# Side-chain changes in a nanobody against a Bacteroidales cofactor biosynthesis domain

Target sequence: MIIAISIDKEDNLDQPVSENFGRSQWFCLYNTDTKIVRFIENIAGAAKQNAGIKTINFLLELNVDIVVSGRFGTIATVLLREKNIQIIIPQKTKILSEIINQLKNQKL

Starting nanobody (VHH): EVQLVESGGGLVQPGRSLTLSCAASGFTLSKYISGWYRQAPGKQRELVAAIYRTFTDYADSVKGRFTISRDNAKNSIYLQMNSLRPEDTALYYCAAVHFLTSEEYWGQGTQVTVSS

This is the structural model for those sequences.
Amino acid sequence: MIIAISIDKEDNLDQPVSENFGRSQWFCLYNTDTKIVRFIENIAGAAKQNAGIKTINFLLELNVDIVVSGRFGTIATVLLREKNIQIIIPQKTKILSEIINQLKNQKL
Amino acid sequence: EVQLVESGGGLVQPGRSLTLSCAASGFTLSKYISGWYRQAPGKQRELVAAIYRTFTDYADSVKGRFTISRDNAKNSIYLQMNSLRPEDTALYYCAAVHFLTSEEYWGQGTQVTVSS
Repeated sequence: MIIAISIDKEDNLDQPVSENFGRSQWFCLYNTDTKIVRFIENIAGAAKQNAGIKTINFLLELNVDIVVSGRFGTIATVLLREKNIQIIIPQKTKILSEIINQLKNQKL
Repeated sequence: EVQLVESGGGLVQPGRSLTLSCAASGFTLSKYISGWYRQAPGKQRELVAAIYRTFTDYADSVKGRFTISRDNAKNSIYLQMNSLRPEDTALYYCAAVHFLTSEEYWGQGTQVTVSS
């Protein structure tokens, strides 16, 4: 599975998860099969309009199965579910490194 | 031919209300994510309100004051704008975007001016 975590800075494992799914500047991608963590810029997040829709389409092209963000719009939630992308909104652990460790420990 | 035609803009005093209308032709509006955007001079175009099926989203600055609705029989969307403020002054655009293809249709815009 490929898990995308919305974030606002490149390569900083101590940053919080972004509170703005569609306009997050970066994603941290975690591949549960290879255990590889990588950072990818969200070029759709800088779009003049429709950033949320364009970000969803970007994640679809990357074959993302699960997206983690601090907040999702209602329409974005519906669209992600229609494309079989699970959403996770962290409740307690909001720091990127802690979320990655939780995902590794849950055998995702 | 595909068209989106806005109407209902104008000059209003602060605290008053205004209803914008947008009629679509050449395509079925309810099959798209549709909504209202606005652009003030010197600023970027921003989403005001969107509707998809029964779900709606609003900009934080307009929540509780603006309401988007859709009438499928008239192939139209509306924006009810209450408690208008000078910072709501902008050119308001109707738009529709297809989720998967990102195909976009835009109206020409209708001016809303909130001033004494």

The target is a dinitrogenase iron-molybdenum cofactor biosynthesis domain-containing protein from Bacteroidales. Its site combines hydrophobic helical residues (I53, I75, V78, L79) with polar and charged ones (K54, N57, T74, R81, E82), plus loop residues Q49 and N50. Numbering is sequential along each chain and follows no antibody scheme.

All structures and binding outcomes here come from computation, not experiment. Each variant is built on the baseline, meaning the best design so far.

## D to I at position 57

Binder D57, in CDR2, lies against target G73, T74 and I75, hydrogen bonding to the T74 side chain and the backbone of T74 and I75. With isoleucine, predicted binding shows a large regression from the baseline.

No reliable pose emerges. Isoleucine's side chain cannot make those hydrogen bonds, and its branched bulk may fit poorly.

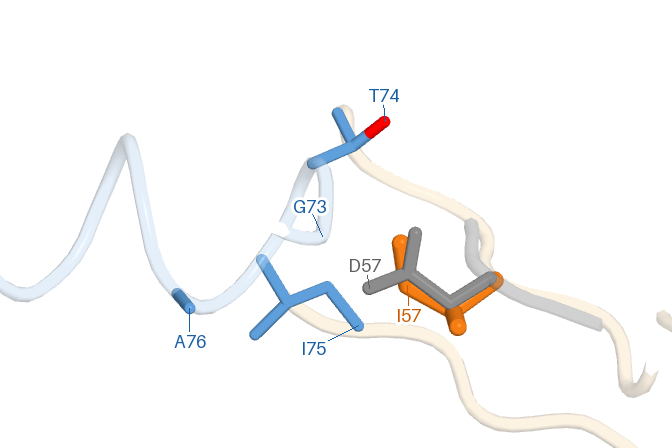
D to I at position 57, overlaid on the earlier pose near target G73, T74 and I75, with the old side chain gray, the new one orange and target residues blue. The close-ups each come from a single predicted structure, whose polar contacts are dashed; the text counts only contacts that most of the models share.

## I to W at position 33, F to W at 55, D to H at 57

Binder I33, in CDR1, touches target I53, I75 and L79. In CDR2, F55 meets target T74 and V78, while D57 supplies the hydrogen bonds just described. This variant's modelled binding falls far below the baseline's.

Its placement is uncertain. Three larger side chains may crowd the interface, but none can be blamed individually.

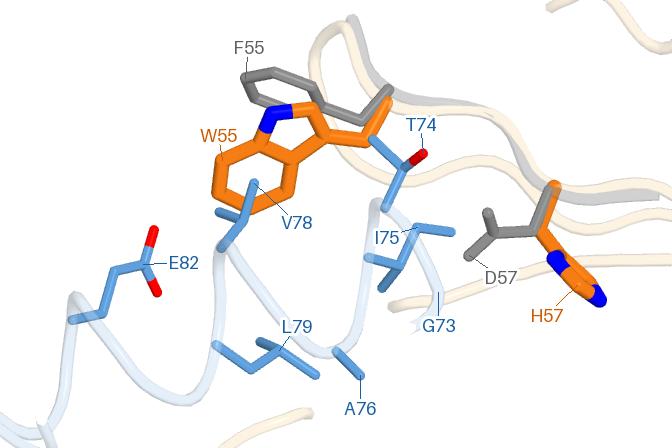
D to H at position 57 and F to W at 55, overlaid on the earlier pose near target T74, I75 and V78.

## Y to F at position 52, F to T at 55, L to F at 100

Binder Y52, in CDR2, touches target I75, V78 and L79 and hydrogen bonds to E82. Binder F55 meets target T74 and V78, and CDR3's L100 meets target K83. Together, the changes are predicted to roughly preserve affinity, so the baseline stays.

The pose shifts. Binder F52 contacts target V78, L79 and E82, binder T55 hydrogen bonds to target E82, and binder F100 meets target N57. The salt bridge from binder R53 to target E82 disappears, so gains and losses may cancel.

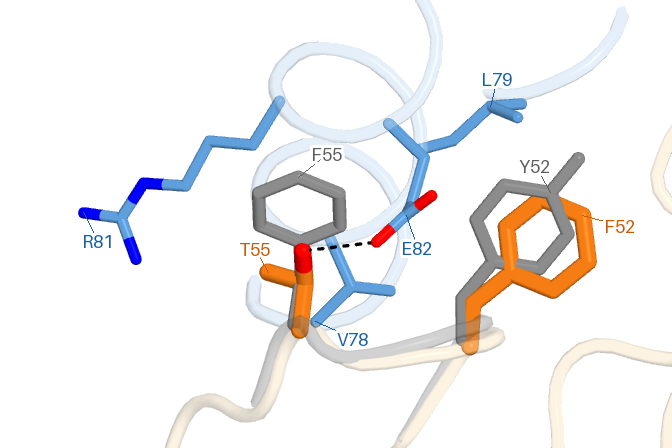
Y to F at position 52 and F to T at 55 near target V78, L79, R81 and E82, with the old binder overlaid on the new pose.

## R to K at position 53, F to P at 99, L to S at 100

Binder R53, in CDR2, forms a salt bridge with target E82. CDR3's F99 touches target I56, L79 and K83 and hydrogen bonds through its backbone to target N57. Binder L100 also touches target K83. The prediction is a large improvement, and this becomes the baseline.

Binder K53 keeps the salt bridge, P99 keeps the backbone bond and the contact with target L79, and S100 only grazes target N57. The nanobody repositions, bringing its framework L47 onto target T74 and I75, while its Y37 and Y52 lose their hydrogen bonds to target N50 and E82, respectively. A slimmer CDR3 may permit better seating, though the changes are not separated here.

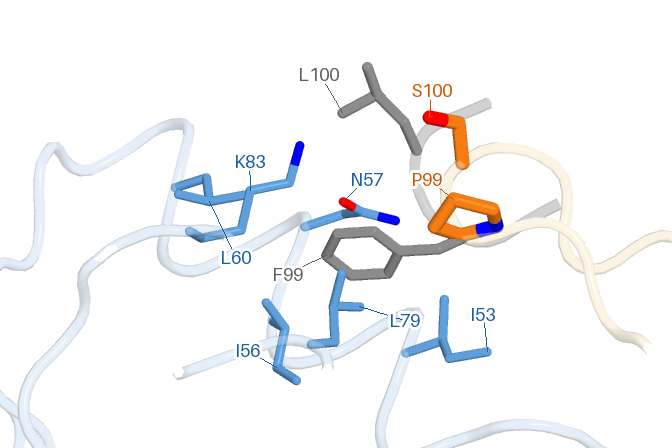
F to P at position 99 and L to S at 100, near target I56, N57, L79 and K83.

## P to S at position 99

Binder P99 rests against target L79, with its backbone hydrogen bonded to target N57. The serine variant's computed binding parallels the baseline, and proline stays.

Serine keeps both interactions, suggesting that the proline ring is not essential.

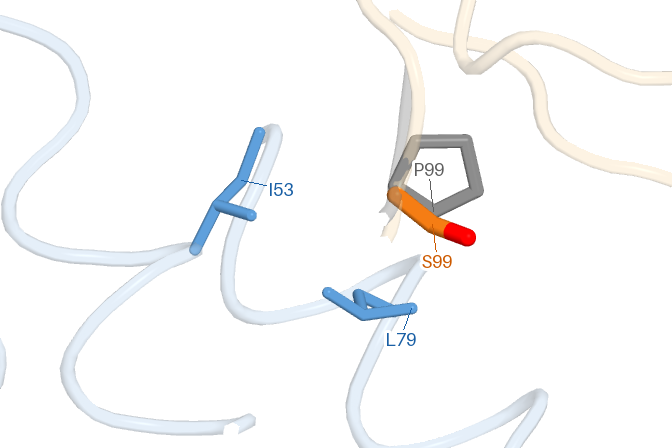
P to S at position 99, near target I53 and L79.

## A to Y at position 50, K to V at 53, S to T at 102

Binder A50, in CDR2, touches target T74 and V78, and binder K53 pairs with target E82. CDR3's S102 contacts target N50 and makes a backbone hydrogen bond to it. The combination is predicted to reduce affinity sharply.

No dependable pose is found. Tyrosine may be too large and valine cannot form the salt bridge, but the individual effects are unresolved.

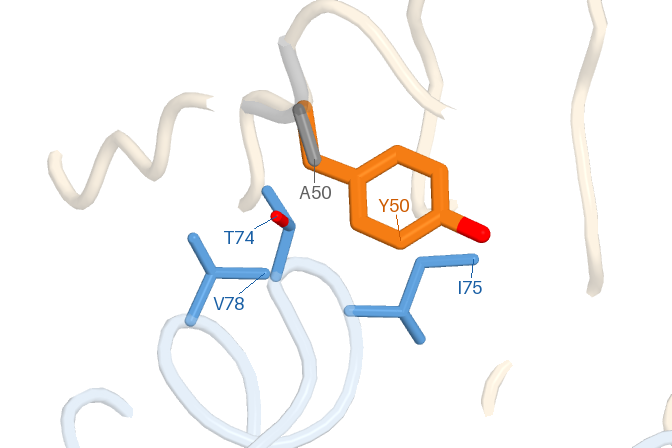
A to Y at position 50, overlaid on the earlier pose near target T74, I75 and V78.

## F to Q at position 55

In the current pose, binder F55 lies against target V78, R81 and E82. Glutamine gives a large predicted regression from the baseline.

Binder Q55 meets target T74 and V78 in a shifted pose, where binder L47 loses target T74 and I75. The aromatic ring may help hold the baseline's orientation.

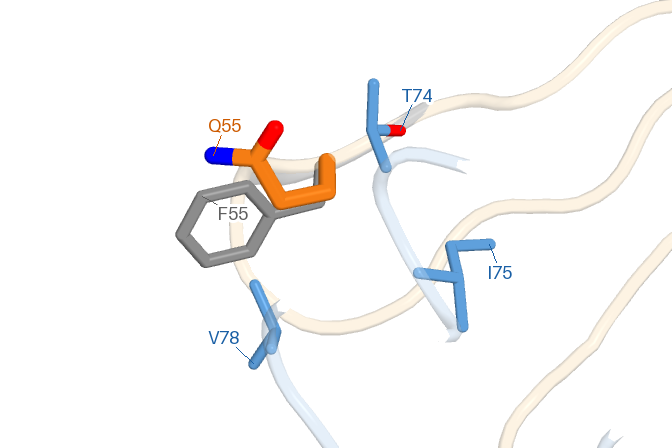
F to Q at position 55 near target T74, I75 and V78, with the old binder overlaid on the new pose.

## D to G at position 57

Binder D57 now touches target T74 and T77, without its original hydrogen bonds. The glycine variant outperforms the baseline in predicted binding and replaces it.

Binder G57 only brushes target T74 and V78, and binder A50 and Y52 lose some packing. Contacts alone do not explain the gain. Removing a charged group that no longer has hydrogen bond partners may relieve crowding or the cost of shedding water.

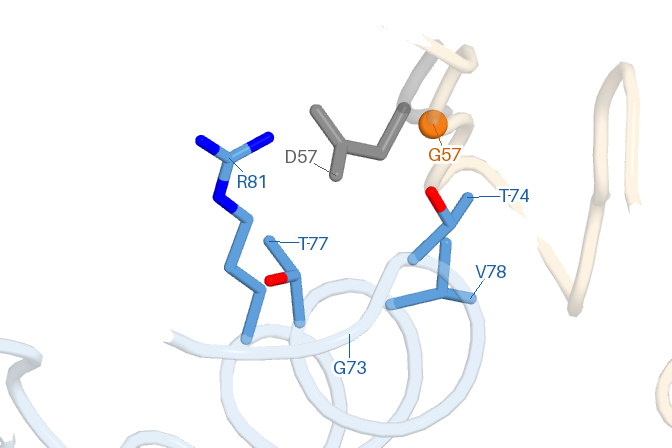
D to G at position 57, near target T74, T77 and V78.

## F to M at position 55

Binder F55 now rests on target R81 and E82. Methionine is predicted to reduce affinity relative to the baseline.

It reaches the same residues, and binder S100 gains a backbone hydrogen bond to target N57. A flat, rigid ring may cover the long target side chains better than flexible methionine does.

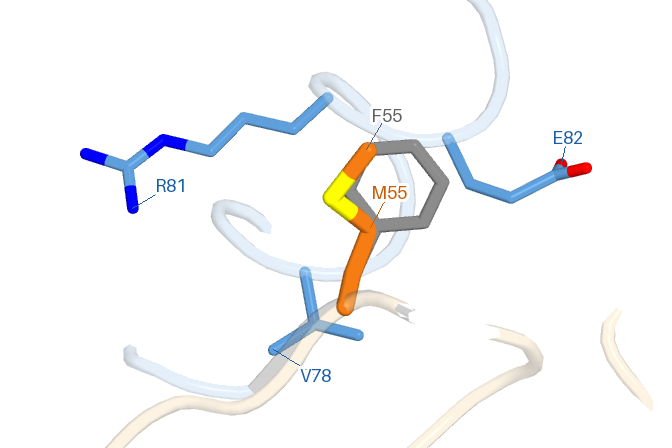
F to M at position 55, near target V78, R81 and E82.

## A to N at position 50

Binder A50 makes only glancing contact with target T74, I75 and V78. With asparagine, modelled binding regresses from the baseline.

Binder N50 contacts target I75, but the pose shifts and binder L47 leaves target T74 and I75. A larger, polar group probably suits this mostly hydrophobic patch poorly.

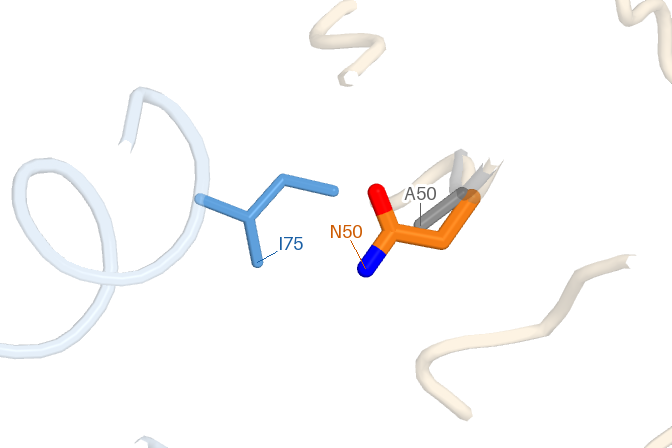
A to N at position 50 near target I75, with the old binder overlaid on the new pose.

## S to N at position 102

Binder S102 sits against target N50. The asparagine variant's predicted binding underperforms the baseline.

Binder N102 touches target K54 instead. The longer amide may fit less well beside target N50.

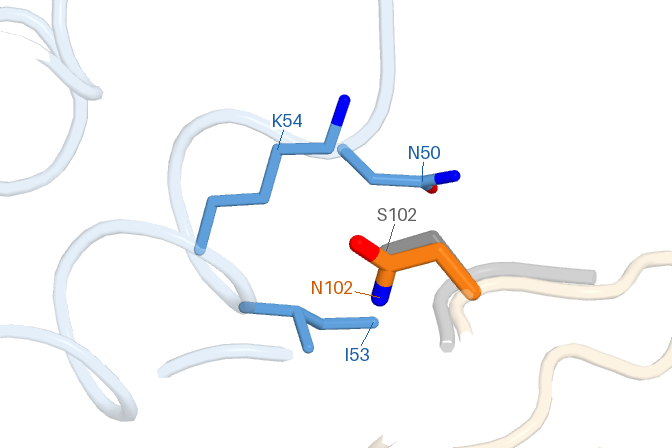
S to N at position 102, near target N50, I53 and K54.

## S to T at position 102

The starting point is again binder S102 against target N50. Threonine is predicted to enhance affinity, and it joins the baseline.

Binder T102 keeps target N50 and adds I53 and K54. Its extra methyl group plausibly fills space while the hydroxyl is retained. This change was also in the poorly rated trio with Y50 and V53, so a combination can hide a useful member.

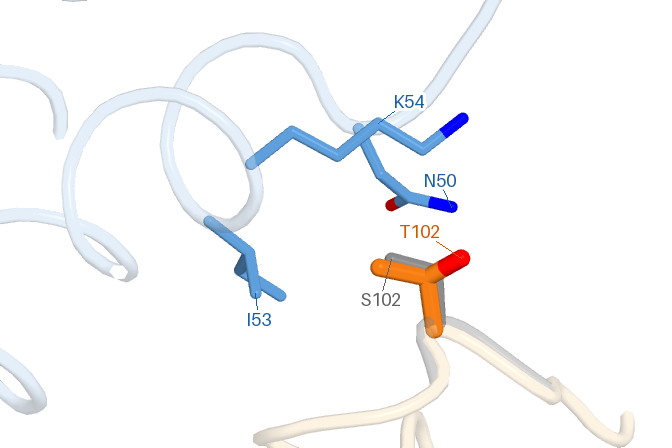
S to T at position 102, near target N50, I53 and K54.

## K to T at position 31

Binder K31, in CDR1, has no persistent target contact. Predicted binding is essentially unchanged, and lysine stays.

Threonine does not engage the target either, which probably explains the indifference.

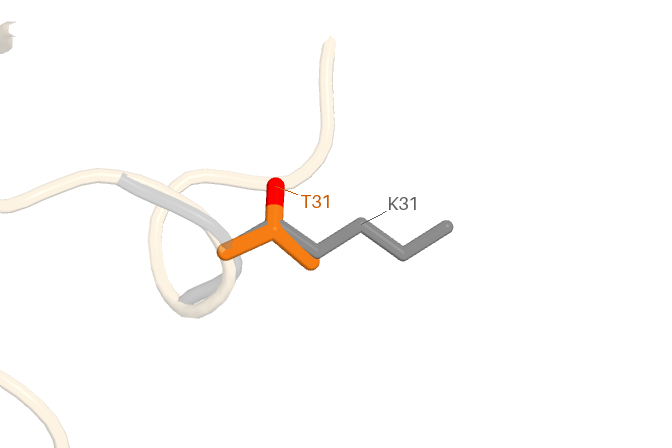
K to T at position 31, with no target residue near enough to draw.

## I to V at position 33

Binder I33 touches target I53, I75 and L79. The valine variant's computed binding falls short of the baseline.

Valine keeps target I75 and L79 but loses I53. Isoleucine's extra carbon seems necessary to span this hydrophobic cluster.

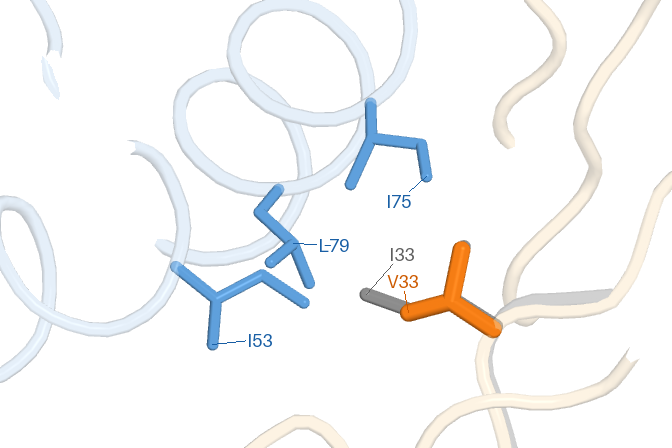
I to V at position 33, near target I53, I75 and L79.

## A to L at position 50, Y to L at 52, F to V at 55

Binder A50 skims target T74, I75 and V78. Binder Y52 covers target L79 and E82, and binder F55 covers target R81 and E82. These changes are predicted to reduce affinity.

Binder L50 meets target T74 and I75, L52 retains only target E82, and V55 touches target V78, R81 and E82. Binder I33 and L47 both lose target I75. Leucine at 50 may displace them, though losing the rings could also matter.

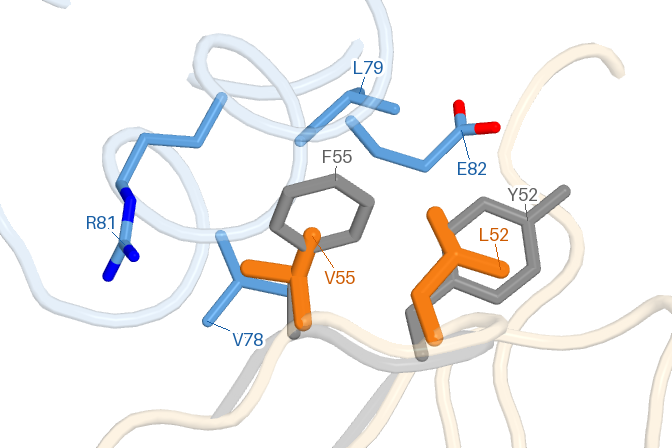
F to V at position 55 and Y to L at 52, near target V78, L79, R81 and E82.

## S to L at position 100

Binder S100 hydrogen bonds through its backbone to target N57. Restoring leucine leaves predicted binding about level with the baseline, so serine stays.

Leucine makes only faint contact with target N57. This tolerance hints that the earlier three-change gain owed more to position 53 or 99.

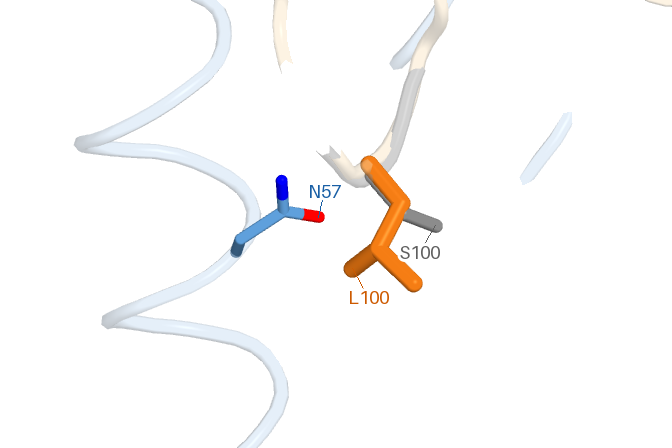
S to L at position 100, near target N57.

## G to Y at position 57

Binder G57 lies just within reach of target T74 and V78. The tyrosine variant's modelled binding underperforms the baseline by a wide margin.

Tyrosine contacts target T74, which alone does not explain the drop. Taken with the isoleucine and glycine results, it suggests little room for bulk here.

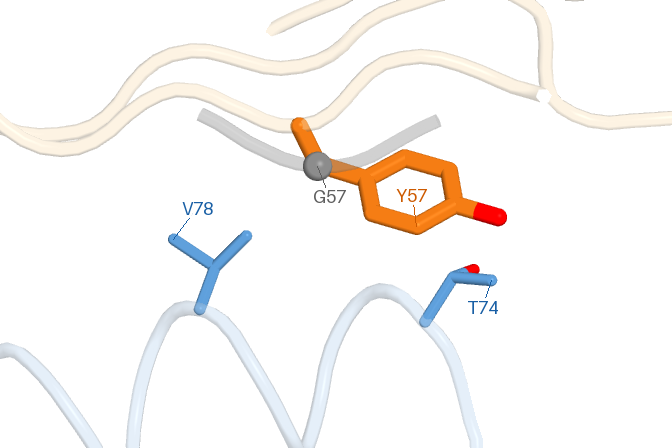
G to Y at position 57, near target T74 and V78.

## I to V at position 33, K to R at 53, P to F at 99

Binder I33 spans target I53, I75 and L79, binder K53 pairs with target E82, and binder P99 engages target N57 and L79. The combination is predicted to reduce affinity greatly.

Valine again loses target I53, and arginine keeps the salt bridge. Phenylalanine keeps the backbone bond and spreads across target I53, I56, N57, L60, L79 and K83, so broader contact need not mean better predicted binding. The drop exceeds valine's alone, suggesting that one or both reversions add a cost.

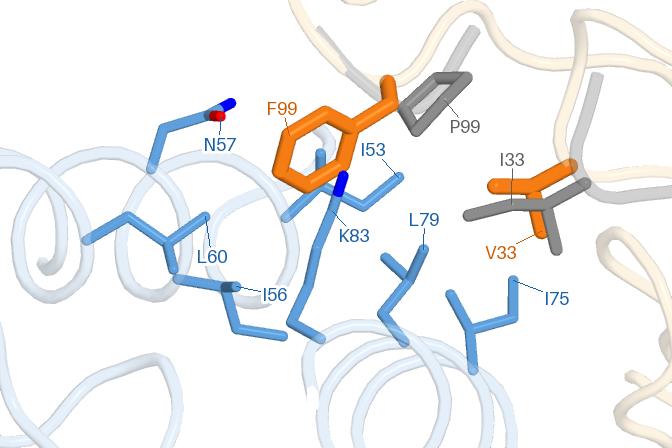
P to F at position 99 and I to V at 33, near target I53, N57, I75, L79 and K83.

## The resulting design and what the target wants

Best design: EVQLVESGGGLVQPGRSLTLSCAASGFTLSKYISGWYRQAPGKQRELVAAIYKTFTGYADSVKGRFTISRDNAKNSIYLQMNSLRPEDTALYYCAAVHPSTTEEYWGQGTQVTVSS

It carries R to K at position 53, D to G at 57, F to P at 99, L to S at 100 and S to T at 102. Its predicted binding is far better than the starting design's, and its interface is modelled with confidence.

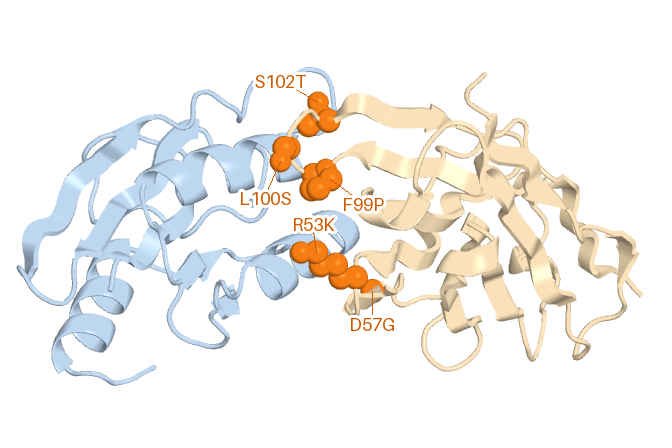
The final complex, with the target pale blue, the binder pale orange and side chains that differ from the start as orange spheres.

The predictions favor a hydrophobic center, with binder I33 spanning target I53, I75 and L79. Binder L47 adds contact with target T74 and I75, and binder V97 with target I53. Around target E82, the favored arrangement has binder Y52, a salt bridge from K53 and an aromatic ring at 55.

In CDR3, they favor a compact residue at 99, proline or serine, whose backbone bonds to target N57. Threonine is preferred at 102, against target N50, I53 and K54, while binder E104 hydrogen bonds to target N50. Binder positions 31 and 100 tolerate the substitutions tried.

In this pose, the predictions also favor keeping binder positions 50 and 57 small, as alanine and glycine. They argue against adding bulk at either, shortening binder I33, putting asparagine at 102, or trading the ring at 55 for a flexible chain.